# Fitting a minibinder around a tyrosine

A tyrosine at the end of a helix, with a leucine, a proline and several charged side chains nearby, was the landmark of this site. It belonged to our target, a TonB C-terminal domain-containing protein from Bacteroidota.

Target sequence: MKTNFFVIAGMLFFSAFAKAQTHYDYRQDSLQFKMYTRLYIGEKLEVDSLTVKKIFCDFCSEKQMDVLQQEAMRQSMLERYNPKYRKPGEHRLALVVRFSKKDFKNLNEQNE

Starting minibinder, 83 residues: QKEYENEIIELAKKADEKIRLELVEFLKKSDFKDEFFTRKKLAMLATAAETDPNGFLEVLKSIAKSLNEEQLKEIIEFLKKKV

Modelled complex:
């Protein structure tokens, strides 16, 4: 079984990479999604408009994308309280949205 | 976890401006594990505490979603003593 040592070592290398992917999926039990939005702040420091420009997910269903869009809007609205954005004008936001894998998969069943 | 998040929000609805600001200071002192979120979200929470009670709840809910059970219990205990 000594020839399996190189296979085990190679598998440990790929297992470290696969464990990194599996550990990412397993340990955090969550998914992260990058998003770009534009937040337009008016003269009274109110939100004039908000546009979701891009959501990065190449595997999402339409339902899942809709939920991500709603969350992108919700998180972007919170940024109106960010001191950096407490001035009139266009603000370009980069967001990361986190979901548990279980909750995210279950969105397809709820169709809500 | 969601139960604790909901309890925090229900307690925070009862807080006046003084208690909201005290909560902001409590959270700043606690320096809950996640340094990335702590400074930005606490600054947002402080701004909302002074300007918009409903916005305060929105930001607080966002903070609570990133906390573990022990941290959520600490916030609940703080609020129960104040409200």
């Amino acid at each position: 079984m000594k020839t399996n040592f190189f296979v085990i070592a190679g598998m440990l290398f790929f297992s470290a990479f696969a464990k990194a992917q599996t550990h990412y999926d397993y340990r955090q039990d969550s998914l992260q999604f990058k998003m770009y939005t534009r937040l337009y702040i008016g003269e009274k420091l109110e939100v004039d408009s908000l546009t979701v420009k891009k959501i990065f997910c190449d595997f999402c269903s339409e339902k899942q994308m809709d939920v991500l869009q709603q969350e992108a809007m919700r998180q972007s609205m919170l940024e109106r309280y960010n001191p950096k954005y407490r001035k009139p004008g266009e603000h370009r936001l980069a967001l990361v949205v986190r979901f548990s894998k279980k909750d995210f998969k279950n969105l397809n069943e709820q169709n809500e | 976890q969601k139960e604790y998040e909901n309890e925090i929000i229900e307690l925070a609805k009862k807080a006046d401006e003084k208690i909201r600001l005290e909560l902001v200071e409590f959270l700043k002192k606690s320096d809950f594990k996640d340094e990335f979120f702590t400074r930005k979200k606490l600054a947002m929470l402080a701004t909302a505490a002074e300007t918009d009670p409903n916005g305060f709840l929105e930001v607080l809910k966002s903070i609570a979603k990133s906390l573990n059970e022990e941290q959520l219990k600490e916030i609940i205990e703080f609020l129960k003593k104040k409200v």

Every structure and every effect on binding here was computed, and none was measured.

That tyrosine was the target's Tyr81. Binder Met44, Thr47 and Ala48, on helix 3, rested against it, and Asp52 hydrogen-bonded to it from the next loop. Binder Ala43 met target Pro83, while binder Lys40 and Glu58 formed salt bridges with target Glu79 and Arg80, respectively. All substitutions were in the binder, and each mutant was compared with the working design, the best up to then.

## 1. Met44→Val + Gly55→Phe + Ser62→Ile

Met44→Val + Gly55→Phe + Ser62→Ile greatly reduced predicted binding. Met44 had lain across target Leu78, Tyr81 and Asn82, while Gly55 and Ser62, on helix 4, only grazed the site. The mutant could not be placed reliably, leaving the cause open.

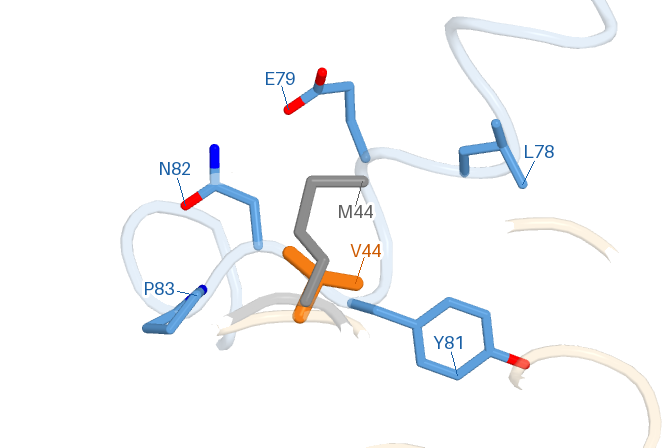
Met44→Val laid onto the earlier pose, with the old side chain gray, the new one orange, and target Leu78, Tyr81 and Asn82 blue. The close-ups each come from a single predicted structure, whose polar contacts are dashed; the text counts only contacts that most of the models share.

## 2. Ala43→Phe

Ala43→Phe underperformed in silico. The alanine's methyl group had sat against target Pro83, and with a ring there no dependable pose emerged. Perhaps space was short.

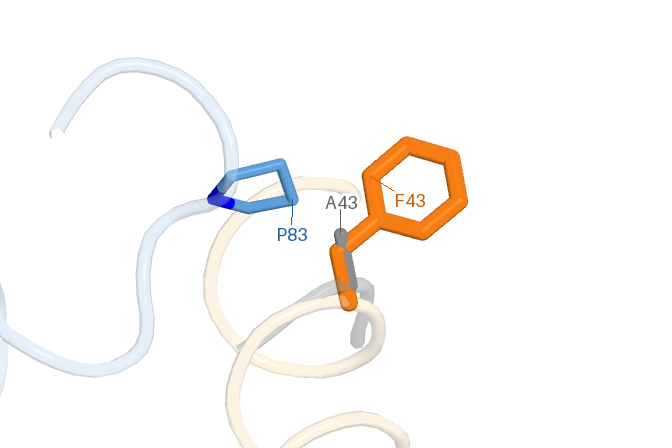
Ala43→Phe beside target Pro83.

## 3. Asp34→Asn + Lys40→Glu

Asp34→Asn + Lys40→Glu improved predicted binding, and this mutant became the working design. Position 40 gave up its salt bridge to target Glu79, now a nearby like charge, but paired with target Lys84 and hydrogen-bonded to Asn82. The pose shifted, bringing the binder's loop residue Phe36 against target Arg98. Since position 34 made no lasting contact, the charge reversal seemed the likelier cause, though it was never isolated.

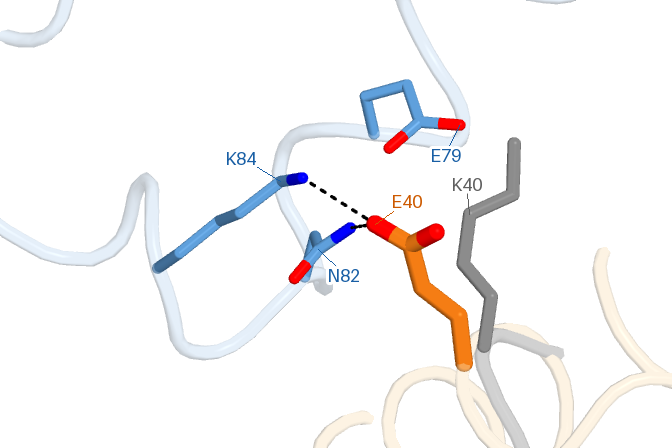
Lys40→Glu with target Glu79, Asn82 and Lys84, the old binder laid onto the new pose.

## 4. Phe36→Tyr + Ala48→Phe + Asp52→Thr

Phe36→Tyr + Ala48→Phe + Asp52→Thr was far inferior by the score and gave no trustworthy complex. Phe36 had touched target Arg98, and the other two had held target Tyr81. Crowding that tyrosine or losing its hydrogen bond could have been responsible.

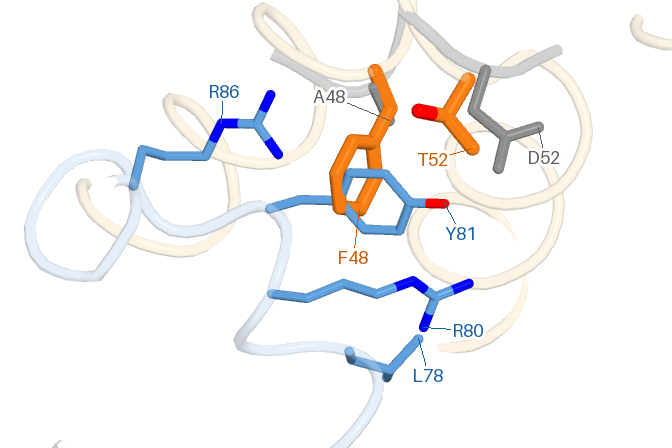
Asp52→Thr and Ala48→Phe laid onto the earlier pose, near target Arg80, Tyr81 and Arg86.

## 5. Ala43→Arg

With Ala43→Arg, predicted binding was reduced. Arginine still leaned on target Pro83, so the contacts offered no explanation. Taken with phenylalanine, it suggested a preference for a small residue here.

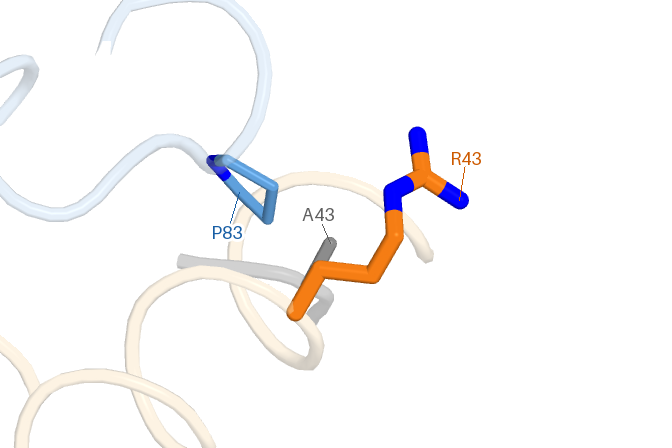
Ala43→Arg beside target Pro83.

## 6. Thr38→Phe + Gly55→Met

Thr38→Phe + Gly55→Met underperformed badly in silico, and its placement was uncertain. Loop residue Thr38 had no regular partner, whereas Gly55 had brushed target Tyr81, where a long side chain may not have fitted.

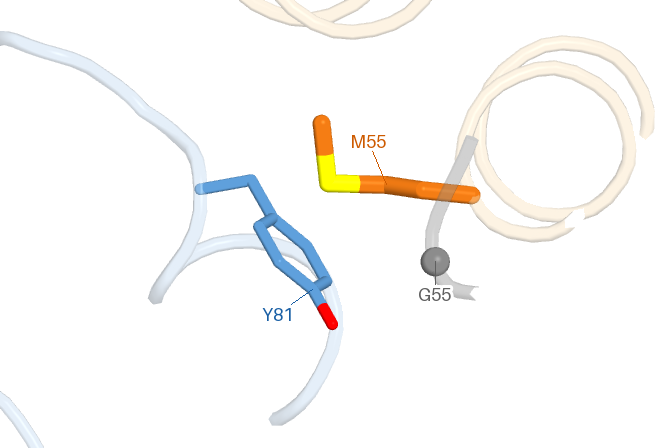
Gly55→Met next to target Tyr81.

## 7. Phe36→Trp

Phe36→Trp left predicted binding essentially unchanged and was not kept. Tryptophan lost the contact with target Arg98, which implied that this contact contributed little at that stage.

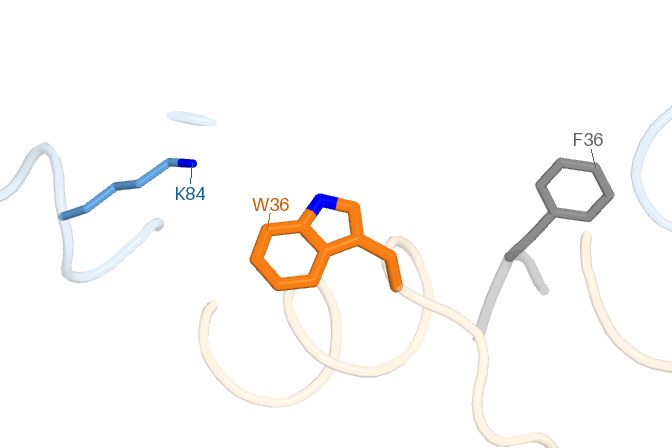
Phe36→Trp with target Lys84, the old binder laid onto the new pose.

## 8. Met44→Glu + Glu58→Asp

Predicted binding was sharply reduced by Met44→Glu + Glu58→Asp, and no reliable pose remained. Met44 had spanned target Leu78, Glu79, Tyr81 and Asn82, while Glu58 only skimmed target Leu78 and Arg80. A carboxylate beside a leucine and another acid was plausibly a poor replacement for nonpolar methionine.

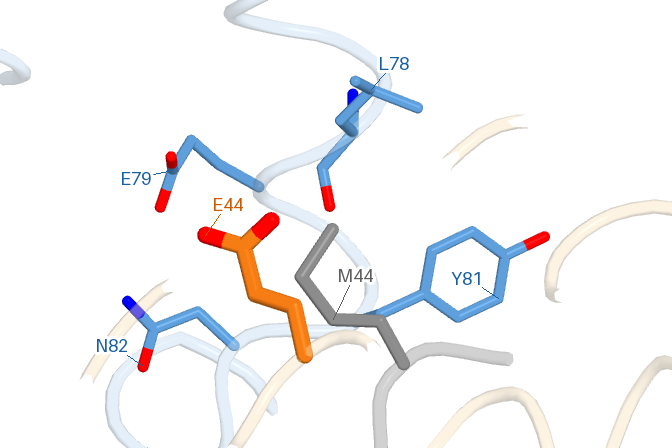
Met44→Glu among target Leu78, Glu79, Tyr81 and Asn82.

## 9. Phe36→Met + Glu58→Phe

By the score, Phe36→Met + Glu58→Phe was far inferior. It removed the ring against target Arg98 and, on helix 4, an acid near target Arg80. Without a credible pose, neither loss could be singled out.

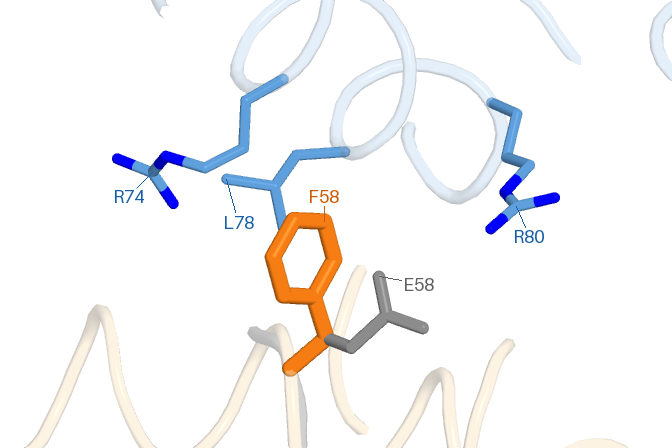
Glu58→Phe near target Arg74, Leu78 and Arg80.

## 10. Thr51→Gly + Asn68→Ser

Thr51→Gly + Asn68→Ser reduced predicted binding. Threonine's light touch on target Tyr81 and Arg86 vanished, and flexible glycine may also have loosened the end of helix 3. Loop position 68 had no stable contact either way.

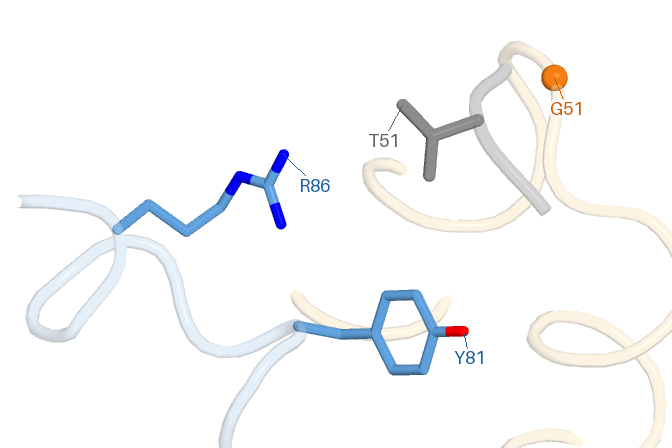
Thr51→Gly with target Tyr81 and Arg86.

## 11. Asn34→Asp + Thr51→Gly

In silico, Asn34→Asp + Thr51→Gly underperformed. Asp34 grazed target Tyr26, and position 51 again lost touch with target Tyr81 and Arg86. The glycine shared with the previous mutant was the natural suspect, though it was never tried alone.

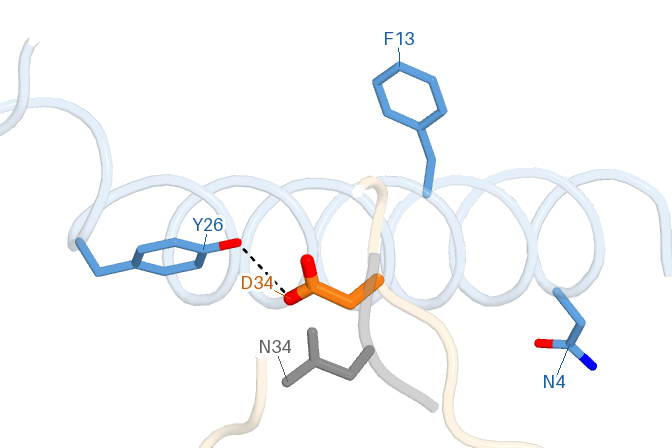
Asn34→Asp with target Asn4, Phe13 and Tyr26.

## 12. Gln1→Ser

Gln1→Ser outperformed the working design in silico and was carried forward. Neither residue at this terminus held on to the target. Binder Phe36 gained a contact with target Arg27, but how the substitution helped remained unexplained.

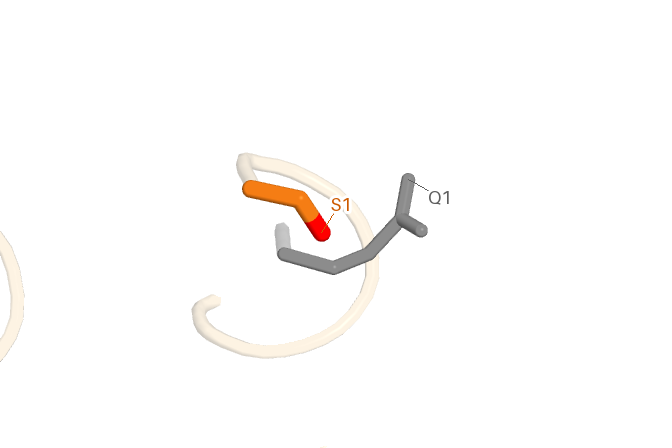
Gln1→Ser, with no target residue near enough to draw.

## 13. Phe36→Leu + Ala48→Leu + Glu58→Arg

After Phe36→Leu + Ala48→Leu + Glu58→Arg, predicted binding was greatly reduced and the pose was unresolved. Phe36 had rested on target Arg27 and Arg98, Ala48 had met target Tyr81, and Glu58 had been salt-bridged to target Arg80. Bulk against the tyrosine and repulsion between arginines were both plausible causes.

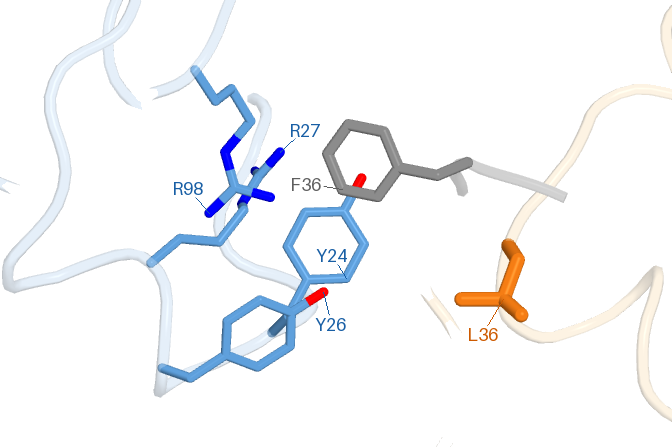
Phe36→Leu laid onto the earlier pose, with target Tyr24, Tyr26, Arg27 and Arg98.

## 14. Glu35→Tyr + Phe36→Tyr + Val59→Phe

Glu35→Tyr + Phe36→Tyr + Val59→Phe proved far inferior by the score. Glu35's salt bridge to target Arg27 disappeared, and both new tyrosines made only glancing contacts. On helix 4, Phe59 pressed against target Leu78 and Tyr81, which valine had merely brushed. The binder shifted and formed new salt bridges, but its Ala43 left target Pro83 and its Thr47 lost a hydrogen bond to the backbone of target Tyr81. The gains apparently could not repay those losses.

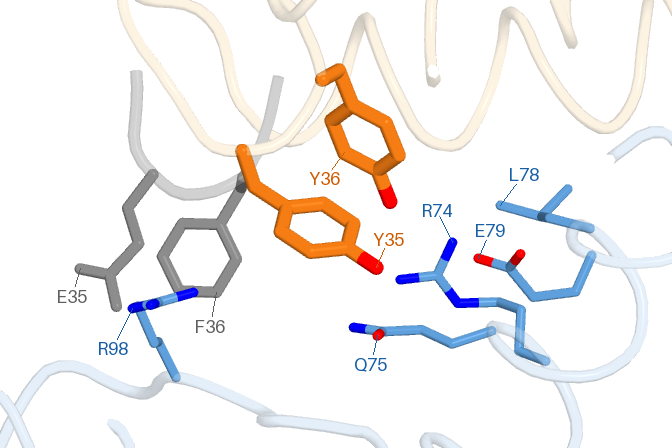
Phe36→Tyr and Glu35→Tyr with target Arg74, Gln75, Leu78 and Arg98, the old binder laid onto the new pose.

## 15. Phe36→Asp + Thr51→Ile + Ser62→Asp

Phe36→Asp + Thr51→Ile + Ser62→Asp was superior by the score and became the working design. Asp36 replaced ring packing with a salt bridge to target Arg98. Ile51 settled against target Tyr81, offering more nonpolar surface than threonine. Asp62 paired with target Arg74 and lay against Leu78, which serine had scarcely reached. Any of these could have contributed.

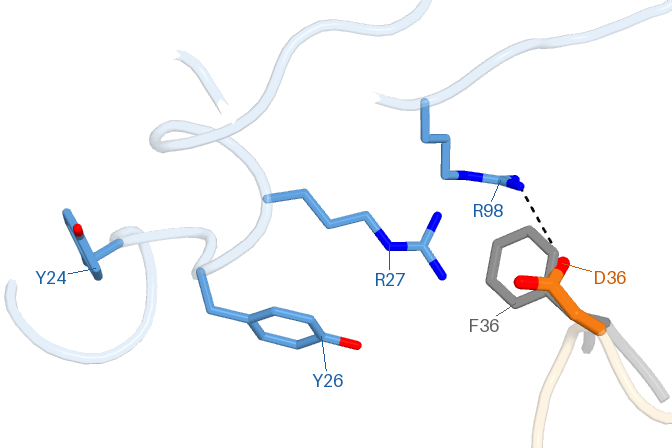
Phe36→Asp with target Tyr24, Tyr26, Arg27 and Arg98.

## 16. Gly55→Phe

Gly55→Phe severely reduced predicted binding, leaving no convincing pose. Glycine had made only faint contact with target Tyr81, yet replacing it was enough to do the damage. Its lack of a side chain probably let helix 4 approach closely, which also fitted mutants 1 and 6.

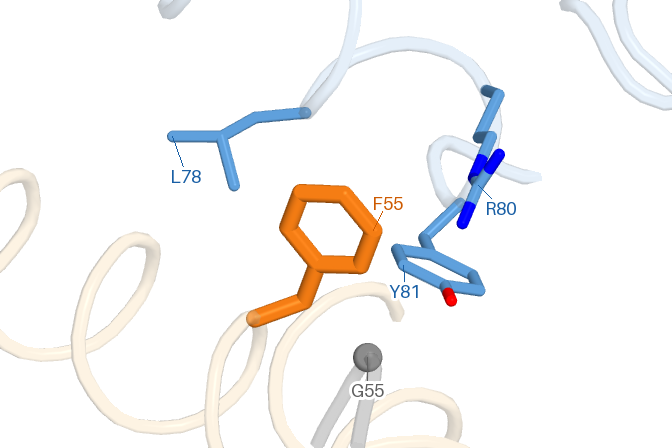
Gly55→Phe near target Leu78, Arg80 and Tyr81.

## 17. Glu17→Lys + Asp36→Phe

With Glu17→Lys + Asp36→Phe, predicted binding improved, and both substitutions were kept. Position 36 traded its salt bridge for renewed packing against target Arg98, while position 17, on helix 2, had no consistent partner. Binder Asp62 also came near a like charge, target Glu71. These contacts did not clearly account for the gain.

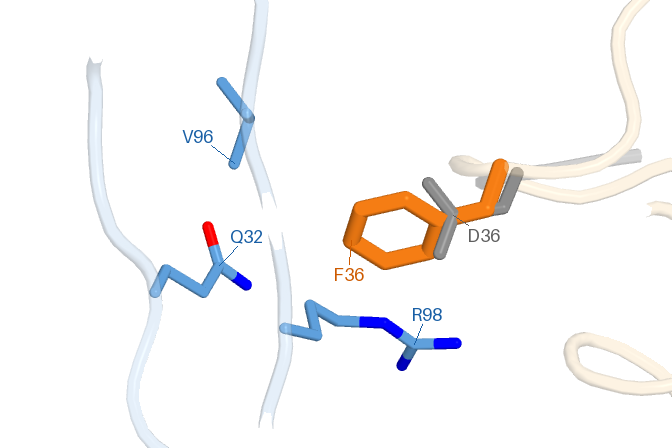
Asp36→Phe with target Gln32, Val96 and Arg98, the old binder laid onto the new pose.

## 18. Met44→Leu + Val59→Tyr + Ser66→Trp

Met44→Leu + Val59→Tyr + Ser66→Trp underperformed in silico. Leu44 kept methionine's other partners but lost target Tyr81, and Tyr59 left that same ring for target Arg74 and Leu78. Position 66, on helix 4, exchanged a faint touch on target Arg98 for one on Arg74. In the shifted pose, binder Glu35 and Lys41 gained contacts, but Phe36, Glu40 and Ala43 parted from target Arg98, Lys84 and Pro83, respectively. A looser hold on the tyrosine and the loop after it was the likely cost.

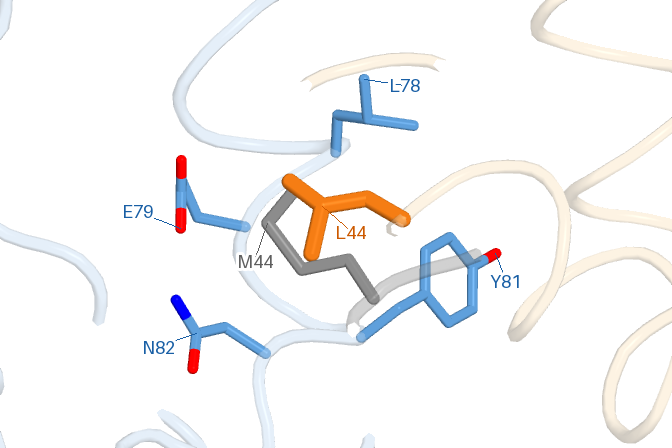
Met44→Leu among target Leu78, Glu79, Tyr81 and Asn82.

## What the target asked of a binder

Mutant 17 was the best overall, far superior to the start by the score and with a confidently predicted interface. It carried Gln1→Ser + Glu17→Lys + Asp34→Asn + Lys40→Glu + Thr51→Ile + Ser62→Asp.

Final sequence: SKEYENEIIELAKKADKKIRLELVEFLKKSDFKNEFFTREKLAMLATAAEIDPNGFLEVLKDIAKSLNEEQLKEIIEFLKKKV

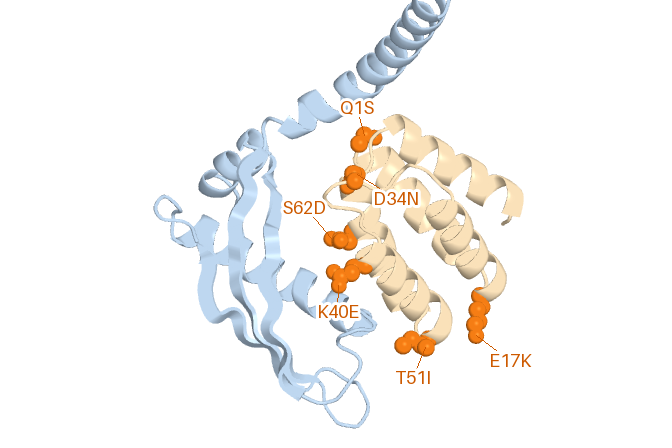
The final complex, with the target pale blue, the binder pale orange and side chains that differ from the start as orange spheres.

The predictions favored a snug, largely nonpolar cradle for target Tyr81, built from binder Met44, Ala48, Ile51 and Val59, with hydrogen bonds from Thr47 and Asp52. Around it, the preferred design placed acids at binder positions 40 and 62, facing target Lys84 and Arg74, although neither was tested alone. Binder position 36 seemed more forgiving, meeting target Arg98 with either a ring or an acid.

Single substitutions argued for keeping binder Ala43 and Gly55 small. Combined substitutions warned, less directly, against shortening or charging Met44, enlarging Ala48 or Val59, replacing Glu58, or putting glycine at position 51. The predictions also disfavored new contacts that came at the price of pulling helix 3 from its seat on target Tyr81 and Pro83.